Scientist: The target is a BON domain-containing protein from Bdellovibrio, possibly just one domain of it. The site spans helices, strands and loops, and the binder is a nanobody.

Target sequence: MIKRLIIIFSLTLSSVGFAKTAEDQGRNARDTELTRSIREQIVADQNLSMRAKNITIISKNGLVTLKGAVATNQEQSRVEEIAKKSSGTKSVVNQTEVSTNY

Starting nanobody: QVQLVESGGGLVQAGASLRLSCAASGSIRSPDDIRLGWYRQAPGKQRELVAAIFVFPDITNYADSVKGRFTISRDRAKNMVYLQMNSLKPEDTAVYYCNFKAGYYDYNENSWGQGTQVTVSS

Modelled complex:
Amino acid sequence: MIKRLIIIFSLTLSSVGFAKTAEDQGRNARDTELTRSIREQIVADQNLSMRAKNITIISKNGLVTLKGAVATNQEQSRVEEIAKKSSGTKSVVNQTEVSTNY
Amino acid sequence: QVQLVESGGGLVQAGASLRLSCAASGSIRSPDDIRLGWYRQAPGKQRELVAAIFVFPDITNYADSVKGRFTISRDRAKNMVYLQMNSLKPEDTAVYYCNFKAGYYDYNENSWGQGTQVTVSS
């Protein structure tokens, strides 16, 4: 039961590939726009490393989860702050890790 | 899972241009965050991210060492991602890898191609 890998066997024959489809966007436009806003601010921040600019941002009903590597504790706090300030964020789960090798 | 196949590597002289291609296939769920990237790894060095494109909106980001010379782009209809590399330098010599990352609330996907060699001679 718990060891069961959830393999989503997708029968999608979509030609859309990597892009979010209109179907995906219509699922929750508010969450999509929140992710976009956080991403834009992170990438535009001149004090964030390439690593921090490439963390994963997941928004669901105002809950923002941040995942991936950042270079310093200061970066870890900064990406959380950006997410918290963004319009529509209700809470942030910061799952980023500080890595010294990038 | 997404499968990635790189092509377009080769041997070129310094100052030349090269375009790498990455063909994507397979299936995905409806992810909340999608990043396409090009990494490179020179002998004896760690793999480094050189270019990324975040899908929806299309936002690009580059390592300082390649800014102004490299351009990442994609063709949504063909499931292709490209790296245009101009003004190549010997220090750009590396194996270049295409990377796909997708974020989901309960799962992450992080898929890699097998790499394509780029060699820049002086």

Where do they meet?

Colleague: Numbering each chain sequentially, without an antibody scheme, the binder's CDR2 loop lays Phe54 and Ile59 against target Arg39 and Val43. In CDR1, Asp32 and Asp33 form salt bridges with target Arg27 and Arg39, respectively. All structures and binding effects here are computed and would need experimental confirmation.

Scientist: The first mutant combines S30D, F54Y and I59K. Binder Ser30 has no steady partner, while Phe54 and Ile59 cover that Arg39 patch. Does this reduce affinity?

Colleague: Yes, predicted affinity falls sharply, and no reliable pose emerges. Lysine near target Arg39 may be repelled, but the mutations cannot be separated. The starting design remains the running best.

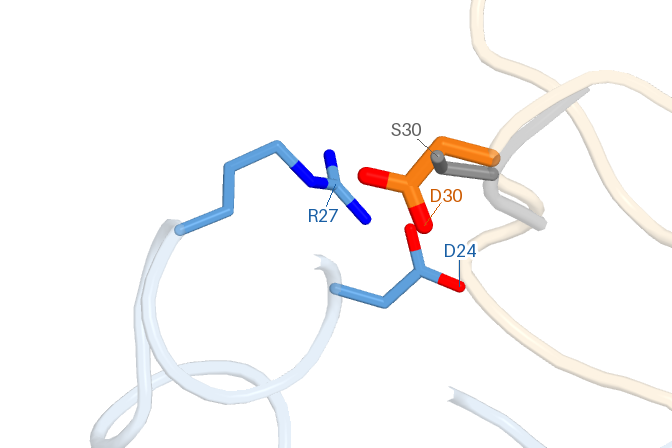
S30D overlaid on the earlier pose, with the old side chain gray, the new one orange, and target Asp24 and Arg27 blue. The close-ups each come from a single predicted structure, whose polar contacts are dashed; only those that persist from model to model count as bonds in the text.

Scientist: Next come S30L and R35K, where binder Arg35 only grazes target Asn54. Do they undermine what the running best does well?

Colleague: Yes, predicted binding weakens. The mutant cannot be placed with confidence, and the sparse original contacts don't explain the loss.

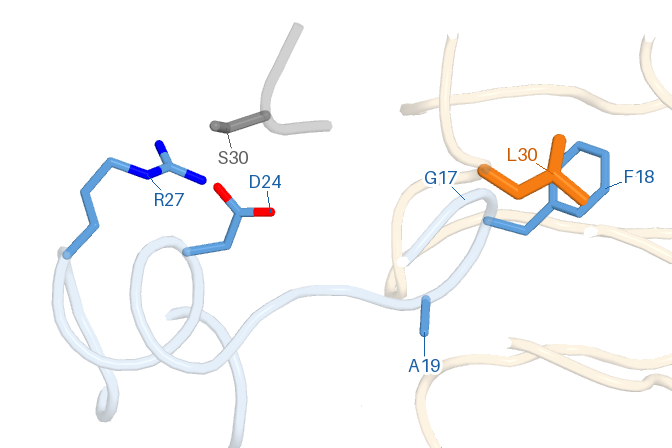
S30L overlaid on the earlier pose, near target Phe18, Asp24 and Arg27.

Scientist: Binder Phe56 brushes target Thr32 and Arg36, and Lys101 in CDR3 brushes target Asn54. True or false: the F56L, K101R mutant binds less tightly.

Colleague: False; it is predicted to bind more tightly and becomes the running best. The pose shifts, leaving Leu56 without a steady partner, while Arg101 hydrogen-bonds to target Thr56 and the Asn54 backbone. Those bonds may outweigh the like charge of target Arg39 nearby, though either mutation could be responsible.

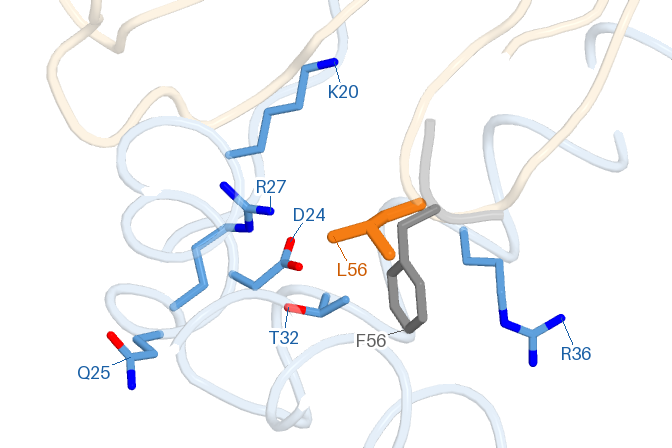
F56L, with target Gln25, Thr32 and Arg36.

Scientist: Would you expect S30K, D33L and I34H to loosen the hold? Of these binder positions, only Asp33 has a steady contact, its salt bridge to target Arg39.

Colleague: Yes, the modelled hold loosens. Lys30 pairs with target Asp24 and Leu33 meets target Gln25, but the Arg39 bridge disappears as the binder shifts. The new contacts may not repay the disturbance to CDR1.

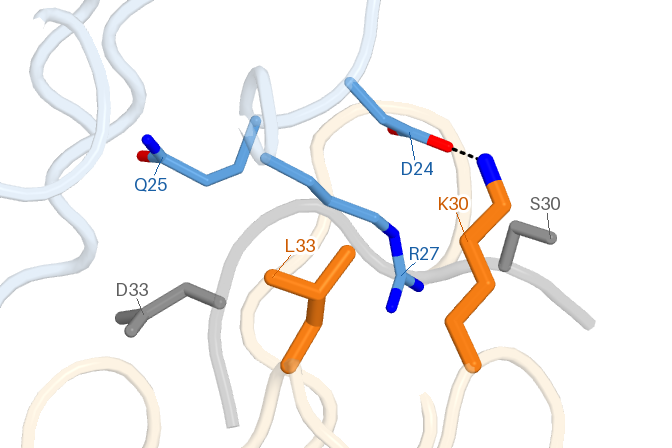
D33L and S30K near target Asp24, Gln25 and Arg27, with the old binder overlaid on the new pose.

Scientist: Do S27I and D106Q reduce affinity? Binder Ser27 has no regular partner, and Asp106 just reaches target Lys67.

Colleague: No, predicted affinity seems steady, so the running best stays. Ile27 finds target Val16, apparently adding little, and Gln106 still only skims Lys67.

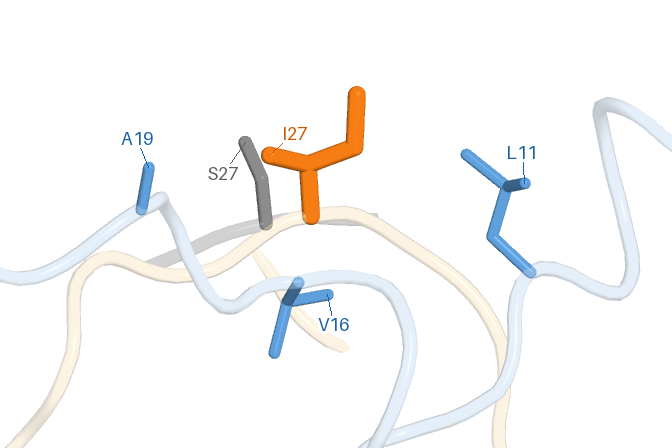
S27I, with target Leu11, Val16 and Ala19.

Scientist: Binder Ile28 makes no lasting contact either. Does I28V undermine the running best?

Colleague: No, it keeps pace in the predictions, but isn't adopted. Valine also lacks a partner, which probably makes the trim harmless.

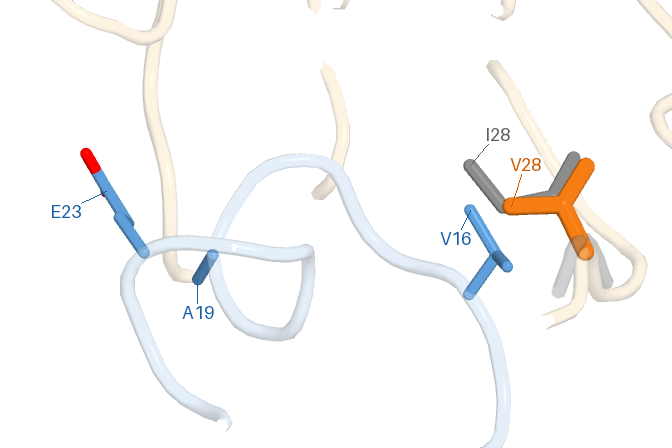
I28V, with target Val16, Ala19 and Glu23.

Scientist: Now I28V comes with I34V and R101K. Neither isoleucine holds the target steadily, while binder Arg101 bonds to target Asn54 and Thr56. True or false: this binds less tightly.

Colleague: True, computed binding is weaker. Val28 touches target Phe9, Val34 has no partner, and Lys101 loses the hydrogen bonds. Since I28V alone is neutral, suspicion falls on R101K or on I34V altering the loop's shape.

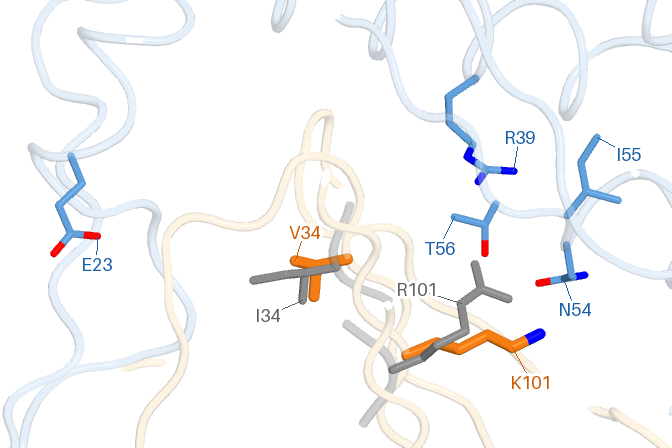
R101K and I34V, with target Arg39, Asn54 and Thr56.

Scientist: Binder Gly103 in CDR3 lightly touches target Thr56 and Ile58. Would you expect G103P to loosen the hold?

Colleague: No, the predicted hold tightens, making this the running best. Proline packs against both strand residues as the pose adjusts. This mutation comes alone, so it earns the credit: its ring probably supplies nonpolar surface that glycine lacks, and may stiffen the loop.

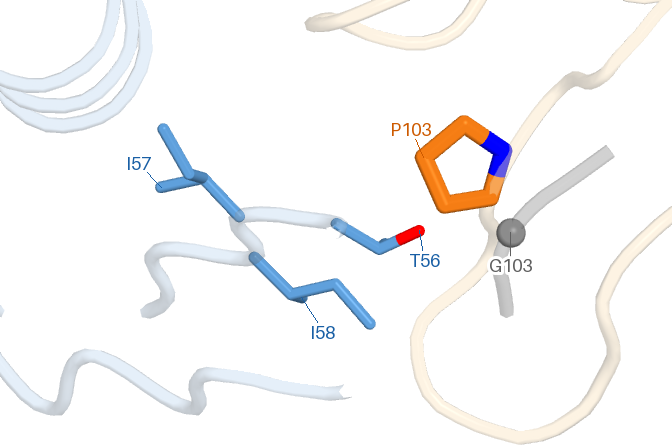
G103P, with target Thr56, Ile57 and Ile58.

Scientist: Take I28Y, F54S and P103V. Binder Ile28 now rests on target Gly17 and Phe18, Phe54 on target Arg39, Val43 and Asn54, and Pro103 on the strand. Does affinity drop?

Colleague: Yes, predicted affinity drops steeply. Tyr28 loses its partners, and Ser54 and Val103 keep only glancing contacts. Removing both the aromatic and proline rings probably strips away too much packing.

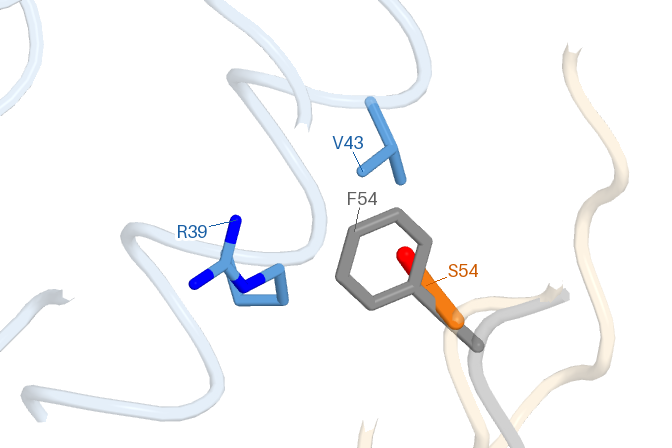
F54S near target Arg39 and Val43, with the old binder overlaid on the new pose.

Scientist: Binder Asp32 hydrogen-bonds to target Thr32 and touches Thr35, while binder Pro57 lies against target Arg36. Do D32N and P57A undermine the running best?

Colleague: No, modelled binding keeps pace, and the running best stands. Asn32 disengages, but Ala57 meets target Arg39 and binder Leu56 takes over both threonines, perhaps compensating.

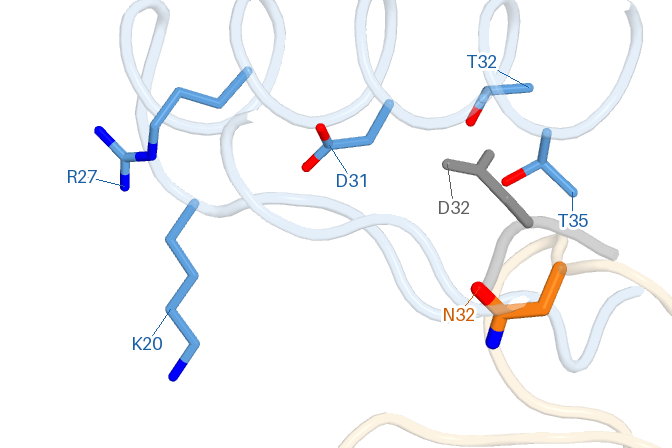
D32N, with target Arg27, Thr32 and Thr35.

Scientist: Consider R35Y, N61M and Y104L. Binder Arg35 and Asn61 hydrogen-bond to target Asn54, Asn61 also touches target Met50, and Tyr104 has no steady partner. True or false: binding weakens.

Colleague: True, and the predicted loss is large. Met61 sits against target Met50, Lys53 and Asn54, while Tyr35 and Leu104 find nothing lasting. Other binder residues pick up hydrogen bonds to Asn54, so the contacts don't fully explain the drop.

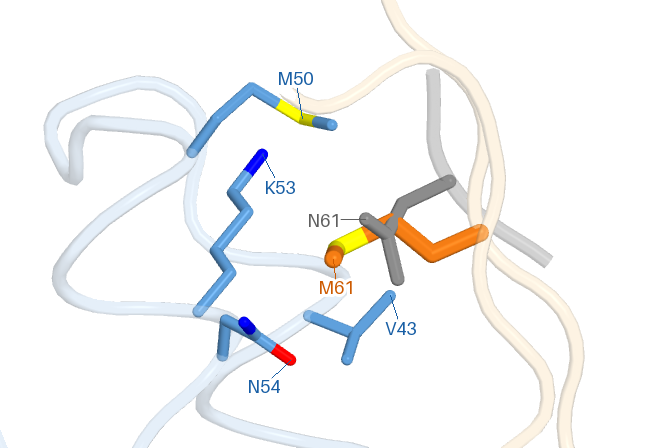
N61M, with target Met50, Lys53 and Asn54.

Scientist: Would you expect D33E, F54Y and P57E to loosen the hold? Binder Asp33 bonds to target Arg39 and the Ile57 backbone, Phe54 covers target Arg39, Val43 and Asn54, and Pro57 touches target Arg36.

Colleague: No, it tightens in the model, and all three are carried forward. Glu33 pairs with target Arg27, while Glu57 takes over the Arg39 salt bridge and lies along that helix. Tyr54 still packs against Arg39 and adds hydrogen bonds to target Asn54 and the Lys53 backbone. Together they seem to suit this basic, polar surface.

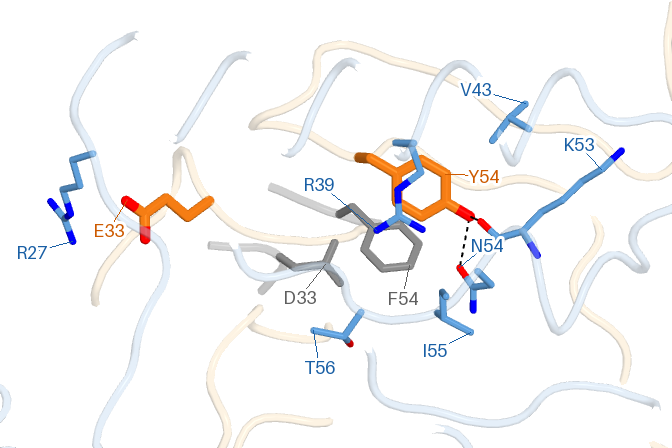
F54Y and D33E, with target Arg27, Arg39, Lys53 and Asn54.

Scientist: Next are N61I, Y104T and Y105E. Binder Asn61 touches target Val43 and Met50, and Tyr104 makes only faint contacts. Tyr105 lies against target Thr21, Glu23 and Thr65, its backbone bonding to Lys67. Is affinity reduced?

Colleague: Yes, predicted affinity is far lower, and the binder sits differently. Ile61 lands on target Arg39 and Glu40, while Thr104 and Glu105 are out of contact. Swapping an aromatic ring for a negative charge near target Glu23 plausibly contributes.

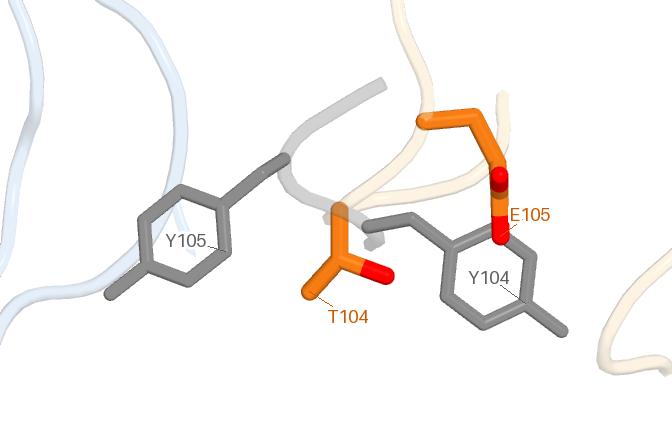
Y105E and Y104T, with the old binder overlaid on the new pose and no target residue close enough to draw.

Scientist: Binder Ser30 now hydrogen-bonds to target Arg27, Arg35 does so to target Asn54, and Asn110 has no partner. Do S30D, R35I and N110E undermine the running best?

Colleague: No, they are predicted to build on it, and this mutant takes its place. Asp30 forms a salt bridge with Arg27, Ile35 skims target Arg39 and Asn54, and Glu110 stays unengaged. Binder Glu33 also gains a bridge to target Lys20. Each mutation makes the binder more negative, which probably suits these basic neighbors. S30D and F54Y both appear in the first mutant, so a poor combination needn't condemn its members.

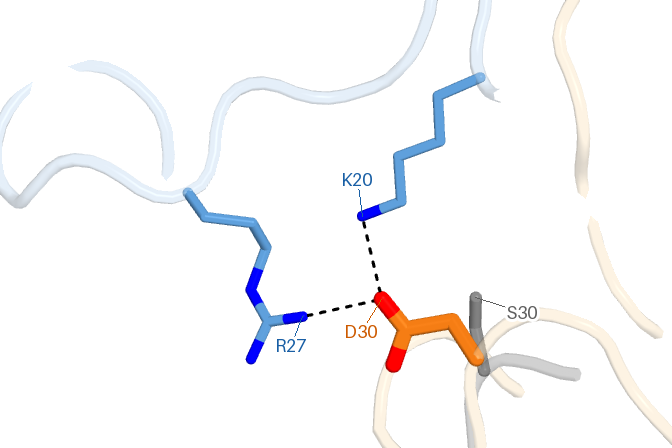
S30D near target Lys20 and Arg27, with the old binder overlaid on the new pose.

Scientist: Binder Gly26 has no stable contact. True or false: the G26T mutant binds less tightly.

Colleague: False; computed binding is roughly equal, probably because threonine stays off the interface too. It isn't kept.

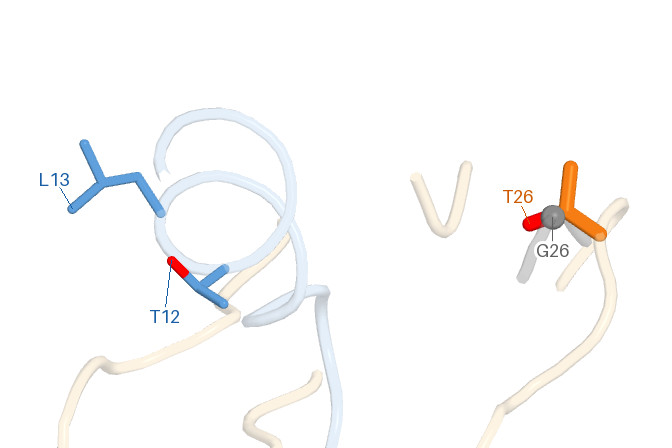
G26T, with target Thr12 and Leu13.

Scientist: Would E33D, R101L and D106E loosen the hold? Binder Glu33 pairs with target Lys20 and touches Gln25 and Arg27. Binder Arg101 bonds to the target's Asn54 backbone, and Asp106 grazes target Thr21 and Lys67.

Colleague: No, the predicted hold is about unchanged, and the running best stays. Asp33 keeps only Gln25, while Leu101 and Glu106 hardly reach the target. The lost salt bridge and hydrogen bond appear dispensable in this setting.

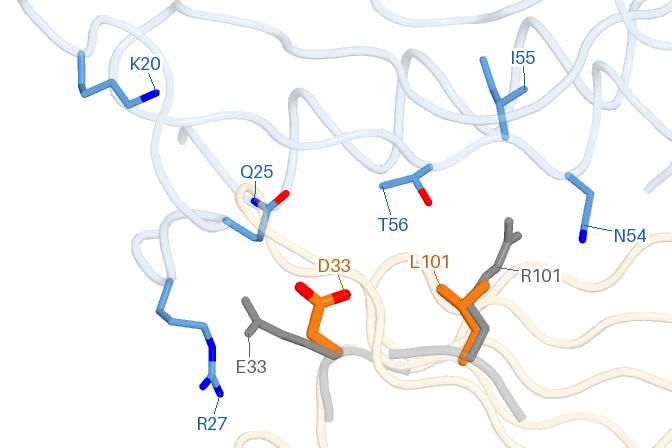
E33D and R101L, with target Lys20, Gln25, Asn54 and Thr56.

Scientist: Do S27D, R29L and Y54D reduce affinity? Binder Ser27 is unengaged, Arg29 touches target Lys20 and pairs with Asp24, and Tyr54 holds target Arg39, Lys53 and Asn54.

Colleague: Yes, predicted affinity falls greatly, with no dependable pose to inspect. Losing the aromatic ring, the Arg29 salt bridge or both is the likely cause. Extra negative charge apparently needs suitable placement.

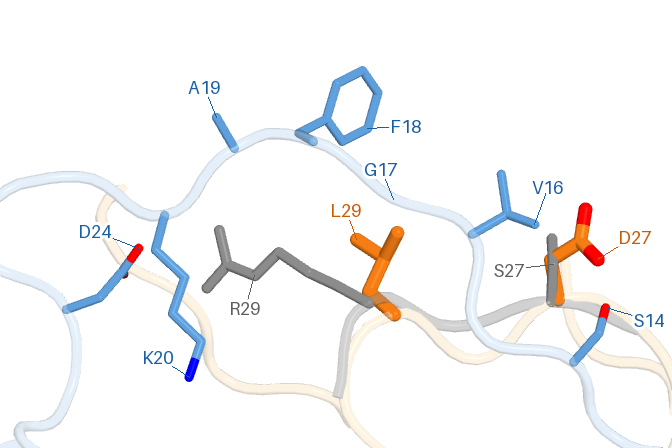
R29L and S27D overlaid on the earlier pose, near target Phe18, Lys20 and Asp24.

Scientist: What about S27T, E57L and P103G? Binder Ser27 is still unengaged, Glu57 bridges to target Arg39, and Pro103 rests on target Thr56. Does this undermine the running best?

Colleague: Yes, modelled binding suffers. Leu57 keeps the helix packing and makes a backbone hydrogen bond to target Arg36, but cannot form a salt bridge. Thr27 and Gly103 make only marginal contacts. Given the earlier G103P result, losing proline probably contributes.

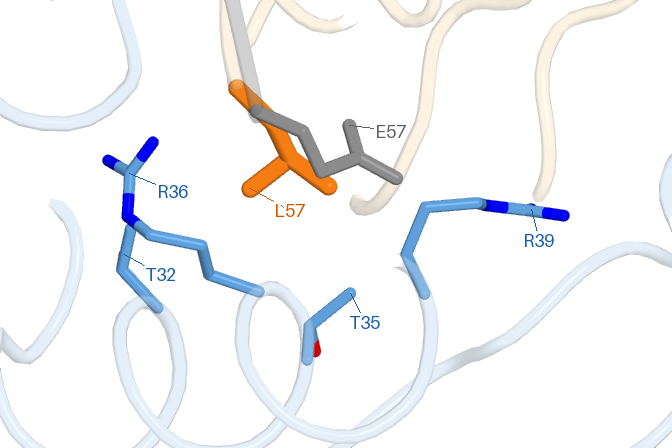
E57L, with target Thr35, Arg36 and Arg39.

Scientist: Binder Ile35 skims target Arg39 and Asn54, Tyr54 bonds to target Lys53 and Asn54, and Tyr107 lies against target Phe18. True or false: the I35D, Y54F, Y107A mutant binds less tightly.

Colleague: True, it is predicted to bind far less tightly, in a different pose. Phe54 touches target Arg39 and Val43 without the hydrogen bonds, and Asp35 and Ala107 have no steady partners. The missing hydroxyl and lost Phe18 packing may both matter, though neither is isolated.

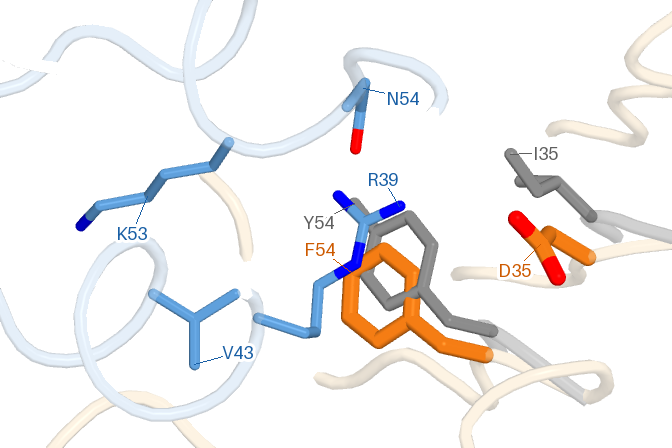
Y54F and I35D, with target Arg39, Val43, Lys53 and Asn54.

Scientist: Which design is best overall?

Colleague: The one carrying S30D, D33E, R35I, F54Y, F56L, P57E, K101R, G103P and N110E. It is predicted to bind far better than the start, with a confidently modelled interface.

Final nanobody: QVQLVESGGGLVQAGASLRLSCAASGSIRDPDEIILGWYRQAPGKQRELVAAIYVLEDITNYADSVKGRFTISRDRAKNMVYLQMNSLKPEDTAVYYCNFRAPYYDYNEESWGQGTQVTVSS

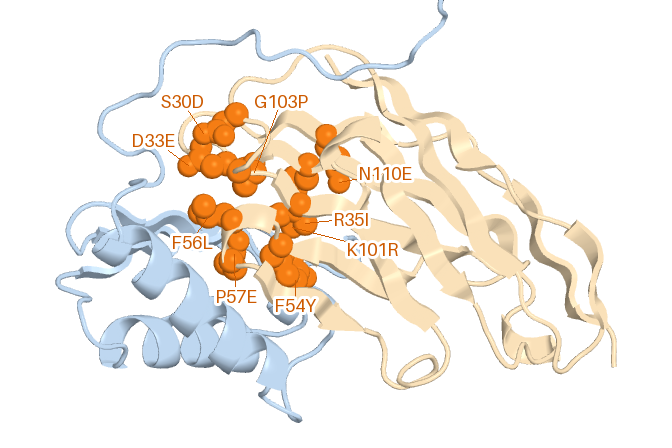
The final complex, with the target pale blue, the binder pale orange, and side chains that differ from the start as orange spheres.

Scientist: So what does this target want from a binder?

Colleague: The predictions favor acidic side chains facing its basic ones: binder Asp30 and Asp32 at target Arg27, Glu33 at target Lys20, and Glu57 at target Arg39. Binder Arg29 supplies the opposite pairing with target Asp24. Positions 32, 33 and 101 tolerate some substitutions.

They also favor rings that pack. Binder Pro103 against the target's strand has the cleanest evidence. Tyr54 combines packing with hydrogen bonds around target Asn54, Tyr105 covers target Glu23, Asp24, Ile58 and Thr65, and Tyr107 meets target Phe18.

They disfavor trading those rings for small or acidic residues, putting lysine at binder position 59, making Asn61 hydrophobic, or disturbing Ile34. Those warnings come from combined mutations, so each remains an inference.